Mutating an antibody Fv against an Ignavibacteria sorting domain protein

The starting design was an antibody Fv that sat across the strands and adjoining loops of its target, a secretion system C-terminal sorting domain-containing protein from unclassified Ignavibacteria. All structures and binding effects described here were predicted, and none was measured.

Target sequence: MNLTKNTDTNHLVPTEFYLCQNYPNPFNEKTIIKFCVAYKTKVKLEVFNSEGKMIKTLLDEEKEAGTYEVNWNIKNLPKGDYFYQLKAGNFISRKKLTIIK

Starting heavy and light chains: VH: EVQLVESGGGLVQPGGSLRLSCAASGFTSGYYGVHWVRQAPGKGLEWVGWIDTEDKIYNYADSVKGRFTISADTSKNTAYLQMNSLRAEDTAVYYCAREPWGDDNTPYFLALAHYWGQGTLVTVSS VL: DIQMTQSPSSLSASVGDRVTITCRASQDIYRILAWYQQKPGKAPKLLIYSASKLQSGVPSRFSGSGSGTDFTLTISSLQPEDFATYYCQQAFQTRVTFGQGTKVEIK

Residues are numbered sequentially along each chain, not by an antibody convention. In CDR-H2, heavy D52, E54 and D55 formed salt bridges with a lysine pair, target K44 and K87, while heavy W50 and I57 leaned on target I92. CDR-H3 ran along the target loop from G52 to M54, with heavy F109 reaching target F48, F83 and R94. The light chain approached target F83 and R94 from CDR-L1 and CDR-L3, and target E51 from CDR-L2. Each candidate was made from the best design so far, the parent sequence, and compared with it.

Light F92P, in CDR-L3, left predicted affinity about the same and was not kept. The phenylalanine had rested on target F83 and hydrogen bonded through its backbone to target R94. Proline gave up the aromatic contact but still made a backbone bond to R94, and light Y30 and I32 picked up packing nearby. The ring at light 92 therefore seemed dispensable.

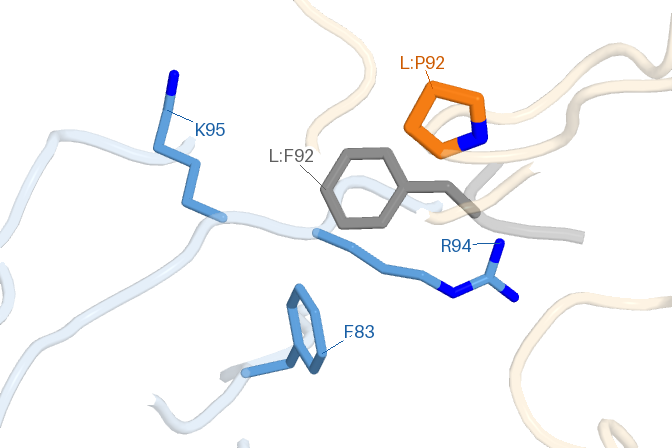
Light F92P near target F83, R94 and K95, with the old side chain in gray, the new one in orange and target residues in blue. Only one of the repeated predictions is pictured each time, with dashes for its possible hydrogen bonds; the text follows the consensus of the predictions, so the two can differ.

With heavy P107T, in CDR-H3, predicted affinity decreased sharply, and the mutation was dropped. The proline had lain against target M54 and shared a main-chain hydrogen bond with it. The candidate could not be placed on the target with confidence, so the cause is uncertain, though a β-branched side chain may have been awkward at this point in the loop.

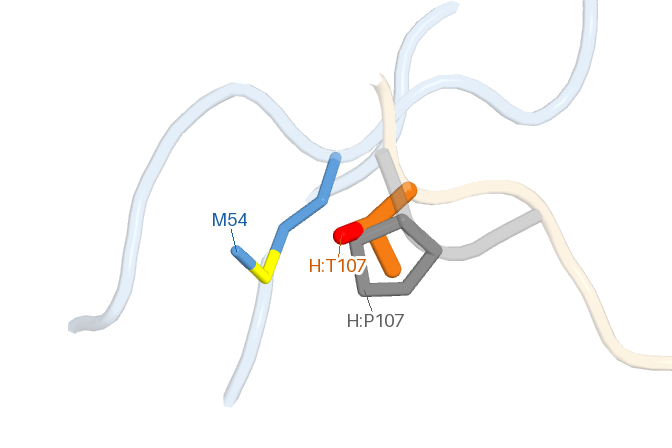
Heavy P107T beside target M54.

Light I32E made a far poorer predicted binder and was also discarded. This CDR-L1 isoleucine had only grazed target S50 and F83, yet the glutamate version had no reliable pose. Partly burying a charge beside the F83 ring would plausibly be costly.

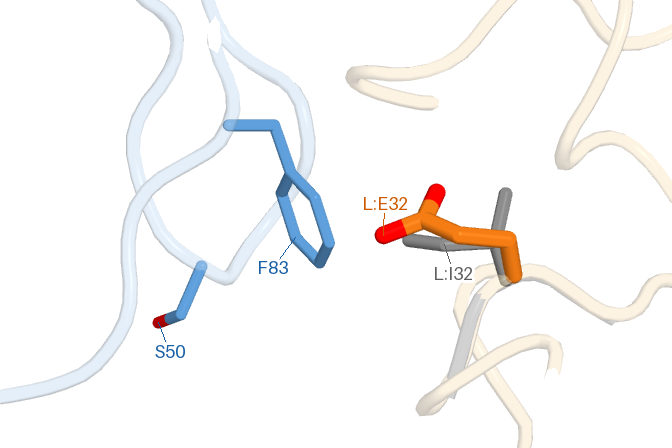
Light I32E, overlaid on the parent's pose, with target S50 and F83.

Heavy N59H increased predicted affinity and became the parent sequence. The asparagine, in CDR-H2, had scarcely reached target I92. Histidine packed against it and hydrogen bonded to the backbone of target N90. A larger side chain that is both flat and polar probably suited this spot, where an aliphatic residue lies next to exposed main chain.

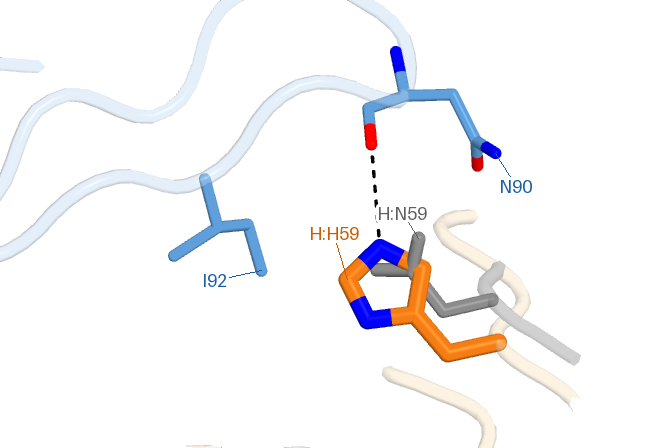
Heavy N59H with target N90 and I92.

The CDR-H3 pair heavy D104Y/L110V gave a poorer predicted binder and was set aside. The aspartate had formed a salt bridge with target K53, whereas tyrosine found no lasting partner. Valine at heavy 110 skimmed target E51 and G52 much as leucine had. The lost charge pair is the visible explanation, but the shorter valine may also have changed how the loop was supported.

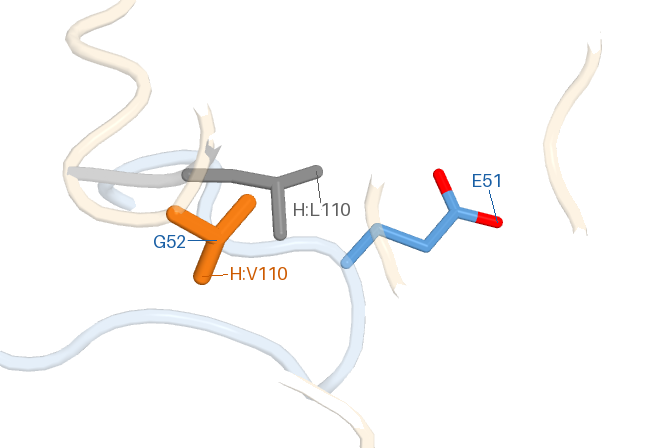
Heavy L110V near target E51 and G52.

Predicted affinity increased with light R31S/F92L, and both mutations were carried forward. The CDR-L1 arginine had made no steady contact, and serine just brushed target F83. Leucine at light 92 kept the packing on target R94 but lost the F83 contact and the backbone bond. Light Y30 gained target K95, while heavy F109 lost its main-chain bond to target G52. These contacts do not readily explain the gain. Removing a positive charge near a basic stretch of the target may have helped, but neither mutation was tried alone.

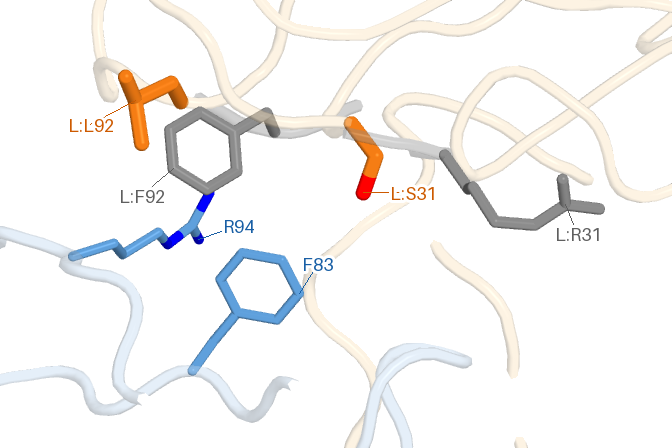
Light R31S and F92L with target F83 and R94.

Light K53Y, in CDR-L2, produced a better predicted binder and joined the parent sequence. The lysine, salt bridged to target E51 in the starting design, had by now been merely resting against it. Tyrosine packed on both target S50 and E51 and hydrogen bonded to that serine. Light Y49 and light S50 also engaged target E51, and light L92 recovered the backbone bond to target R94. A broad ring with a hydroxyl apparently fitted this loop better than a flexible opposite charge.

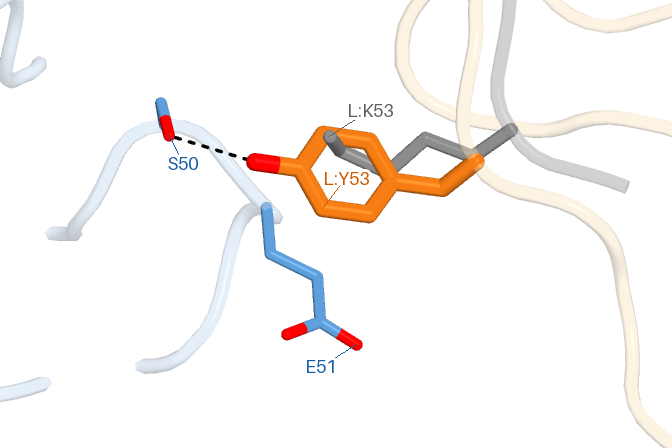
Light K53Y against target S50 and E51.

Light Y30N caused a large decrease in predicted affinity and was rejected. The CDR-L1 tyrosine had spanned target F83, K95 and K96, and with asparagine no convincing complex emerged. An aromatic ring can cover both a phenylalanine and the aliphatic stems of lysines, which a short amide is probably unable to do.

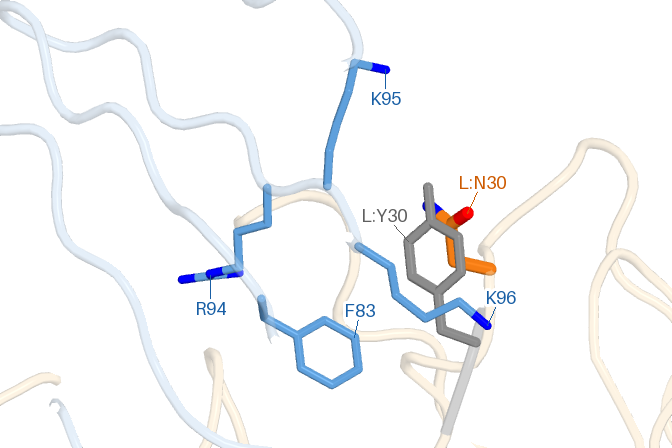
Light Y30N with target F83, R94, K95 and K96.

Heavy D55T/Y108L was a much poorer predicted binder, so the parent sequence stood. Threonine in CDR-H2 made neither of the aspartate's salt bridges to target K44 and K87. In CDR-H3, the tyrosine had packed along target E51, G52 and K53, while leucine only glanced off target F48 and G52. Packing on target I92, M54 and R94 was lost elsewhere too. With separate patches weakened at once, the decrease could not be assigned to either mutation.

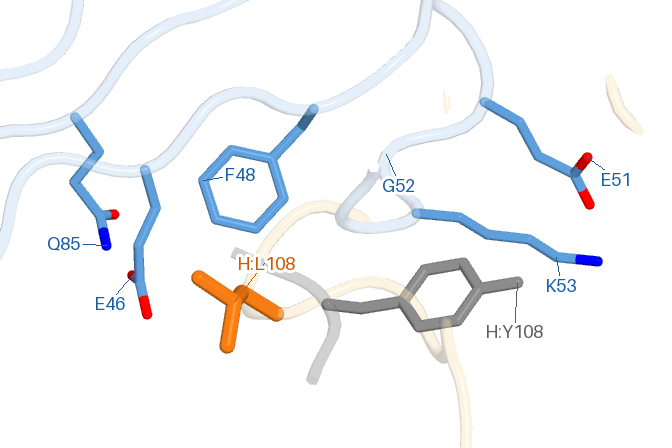
Heavy Y108L among target E46, F48, E51, G52, K53 and Q85.

Predicted affinity fell steeply with light S50D, which was not retained. This CDR-L2 serine had sat against target E51 and hydrogen bonded to its backbone. The aspartate version had no trustworthy pose, but repulsion between neighbouring carboxylates is a likely reason.

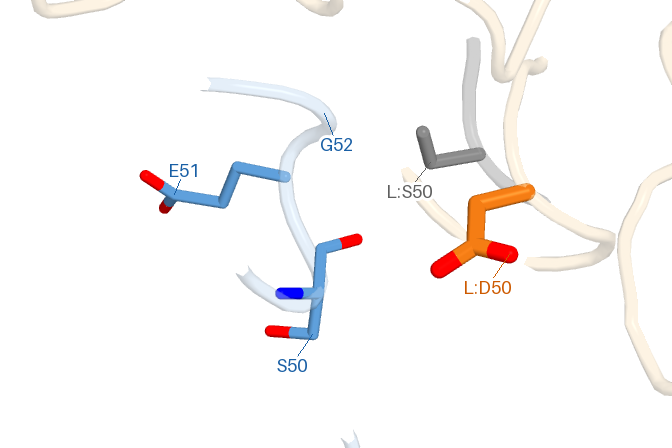
Light S50D beside target S50, E51 and G52.

Light I32M made no appreciable difference to predicted affinity, and the isoleucine stayed. Methionine preserved the packing on target F83 and extended to target R94, with no evident benefit from the extra reach. Set beside the glutamate result, this suggested that nonpolar character mattered more here than exact shape.

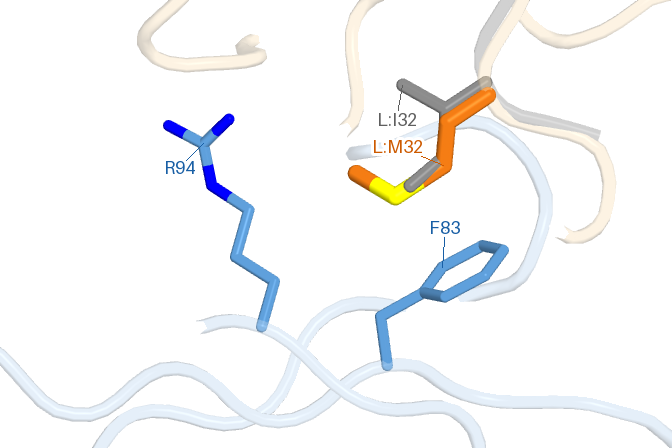
Light I32M with target F83 and R94.

Combining heavy Y108L with light Y49L decreased predicted affinity, and neither was adopted. This time the heavy-chain leucine held on to target G52 and K53 but not E51, and heavy P107 again came off target M54. Light Y49, a framework residue, had packed on and hydrogen bonded to target E51, which its replacement hardly reached. The hydrogen bond from light S50 also moved from the backbone of target E51 to that of target S50. The grip on this loop seemed to loosen, although the share of each tyrosine remained unresolved.

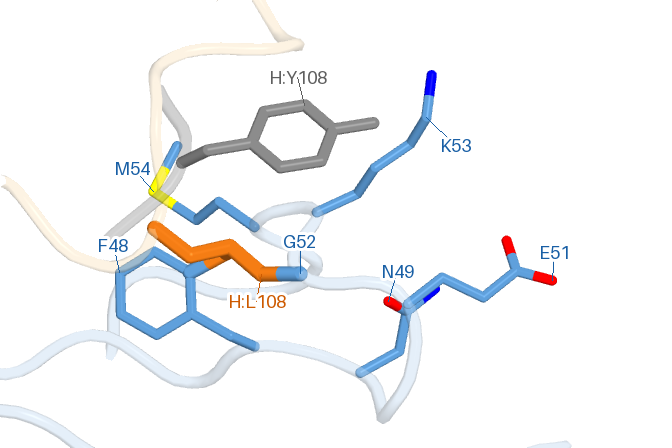
Heavy Y108L with target F48, N49, E51, G52, K53 and M54.

Light S31G yielded a poorer predicted binder and went no further. The serine's faint contact with target F83 disappeared, as did the packing of heavy L110 on target G52. Those are modest losses, so glycine may also have loosened CDR-L1 between the contact residues on either side.

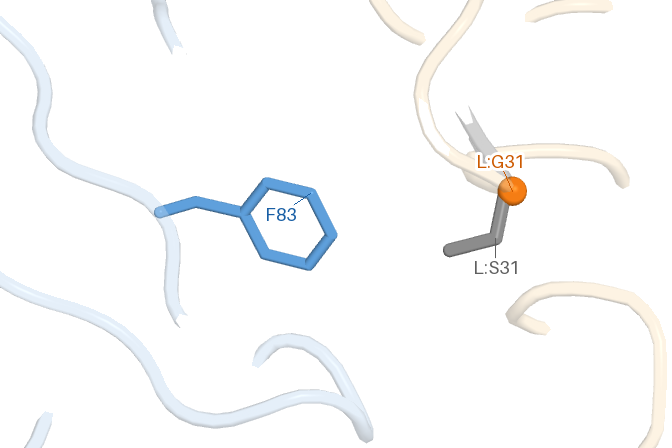
Light S31G near target F83.

Light I32L/A91Q increased predicted affinity, and the pair entered the parent sequence. Leucine packed on target F83 as isoleucine had, and glutamine in CDR-L3 kept the alanine's backbone hydrogen bond to target R94. The unchanged contacts explain neither the gain nor which mutation supplied it.

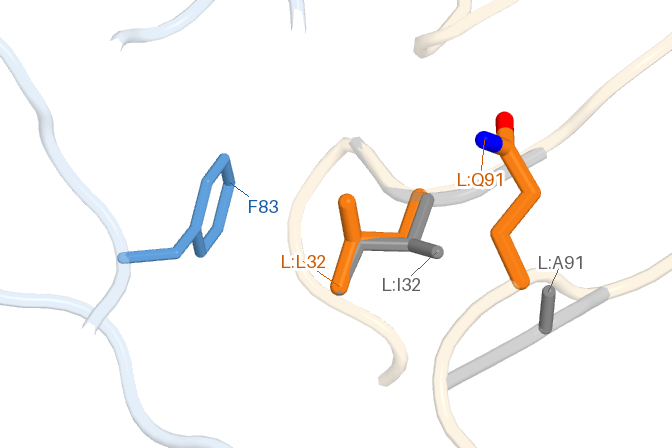
Light I32L and A91Q with target F83.

Heavy I57S/P107G was roughly level with the parent sequence in predicted affinity and was not taken up. The isoleucine had packed on target K87, N90 and I92. Serine kept N90 and hydrogen bonded to K87, while glycine at heavy 107 gave up the hold on target M54. Heavy D55 lost target K44 and heavy H59 lost target I92, but heavy D52 gained packing on K87. The new contacts around that lysine may have offset the losses.

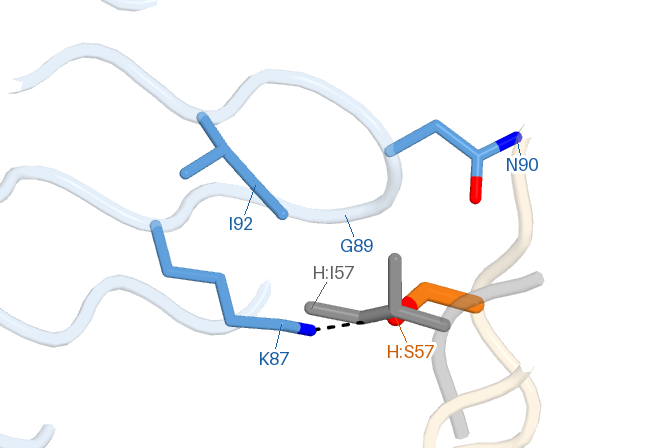
Heavy I57S with target K87, G89, N90 and I92.

On its own, heavy P107G likewise left predicted affinity essentially unchanged, and proline remained. Glycine lost the main-chain bond to target M54 and made only marginal contact with it. The earlier decrease with threonine therefore probably reflected something threonine introduced more than the loss of proline.

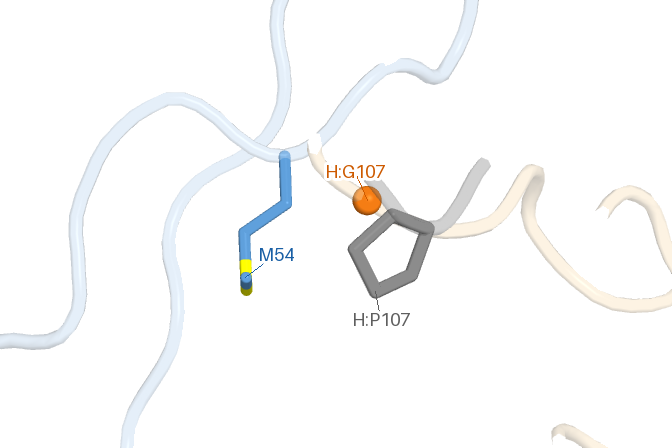
Heavy P107G beside target M54.

Light Q93G, in CDR-L3, gave a better predicted binder and was kept. The glutamine had hardly met target R94, whereas glycine hydrogen bonded to it through the backbone, perhaps because the loop could now turn more freely. Other contacts shifted as well. Heavy Y108 left target K53, hydrogen bonded to target E46 and took over target F48 from heavy F109, while the packing of heavy H59 moved from target I92 to N90. The gain may thus have extended beyond the local bond.

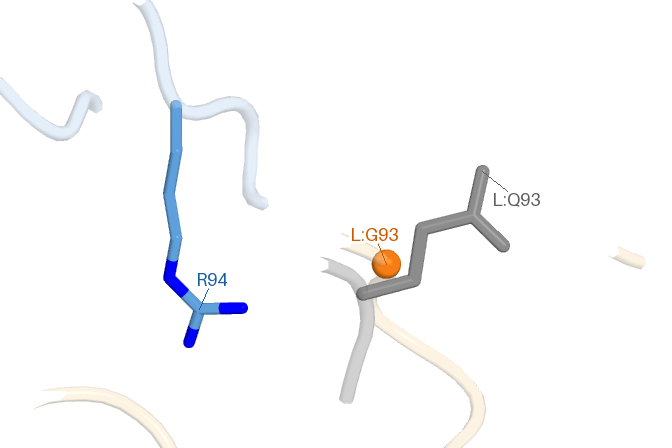
Light Q93G with target R94.

Heavy D103E had no clear effect on predicted affinity and was left out. This CDR-H3 aspartate had been at the fringe of target K53, and glutamate made no persistent contact. A conservative change at such a peripheral position presumably had little to alter.

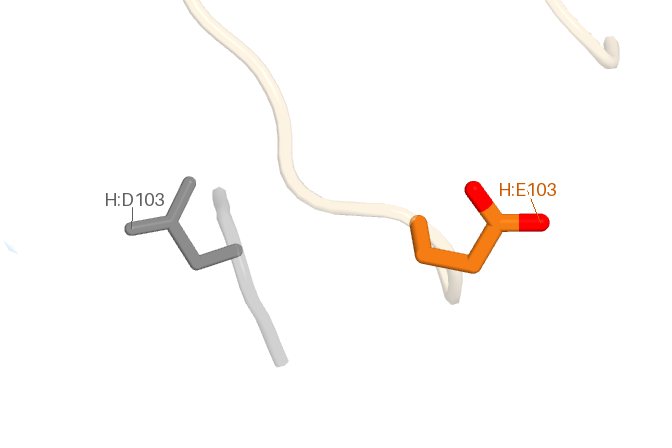
Heavy D103E, with the parent overlaid on the candidate's pose and no target residue near enough to draw.

The best design overall carried heavy N59H and light R31S/I32L/K53Y/A91Q/F92L/Q93G. It was a far better predicted binder than the starting design, with a confidently modelled interface. Although its sequence was unchanged, CDR-H3 sat differently. Heavy L110 now occupied the patch formed by target F48, F83 and R94, heavy F109 lay along target E51 to K53, and heavy D104 no longer formed its salt bridge.

Final heavy and light chains: VH: EVQLVESGGGLVQPGGSLRLSCAASGFTSGYYGVHWVRQAPGKGLEWVGWIDTEDKIYHYADSVKGRFTISADTSKNTAYLQMNSLRAEDTAVYYCAREPWGDDNTPYFLALAHYWGQGTLVTVSS VL: DIQMTQSPSSLSASVGDRVTITCRASQDIYSLLAWYQQKPGKAPKLLIYSASYLQSGVPSRFSGSGSGTDFTLTISSLQPEDFATYYCQQQLGTRVTFGQGTKVEIK

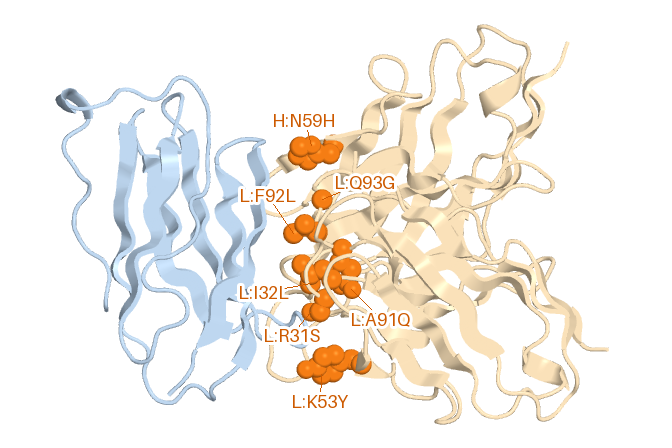
The whole final complex, with the target in pale blue, the binder in pale orange and side chains that differ from the start as orange spheres.

Against this target, the predictions favor nonpolar cover for the surface around F83, with an aromatic ring at light 30 and an uncharged, aliphatic side chain at light 32. Target R94 was engaged largely through the CDR-L3 backbone, where glycine at light 93 helped and an aromatic at light 92 was unnecessary. The loop at target S50 and E51 preferred neutral hydrogen-bonding partners, namely tyrosine at light 53, serine at light 50 and probably tyrosine at light 49. On the heavy side, the predictions favor histidine at 59 beside target N90. They also support keeping the CDR-H2 acids opposite target K44 and K87 and the tyrosine at heavy 108, although heavy D55 and Y108 were changed only alongside other mutations. The changes to avoid are acids at light 32 or light 50, a short polar residue at light 30, glycine at light 31 and threonine at heavy 107.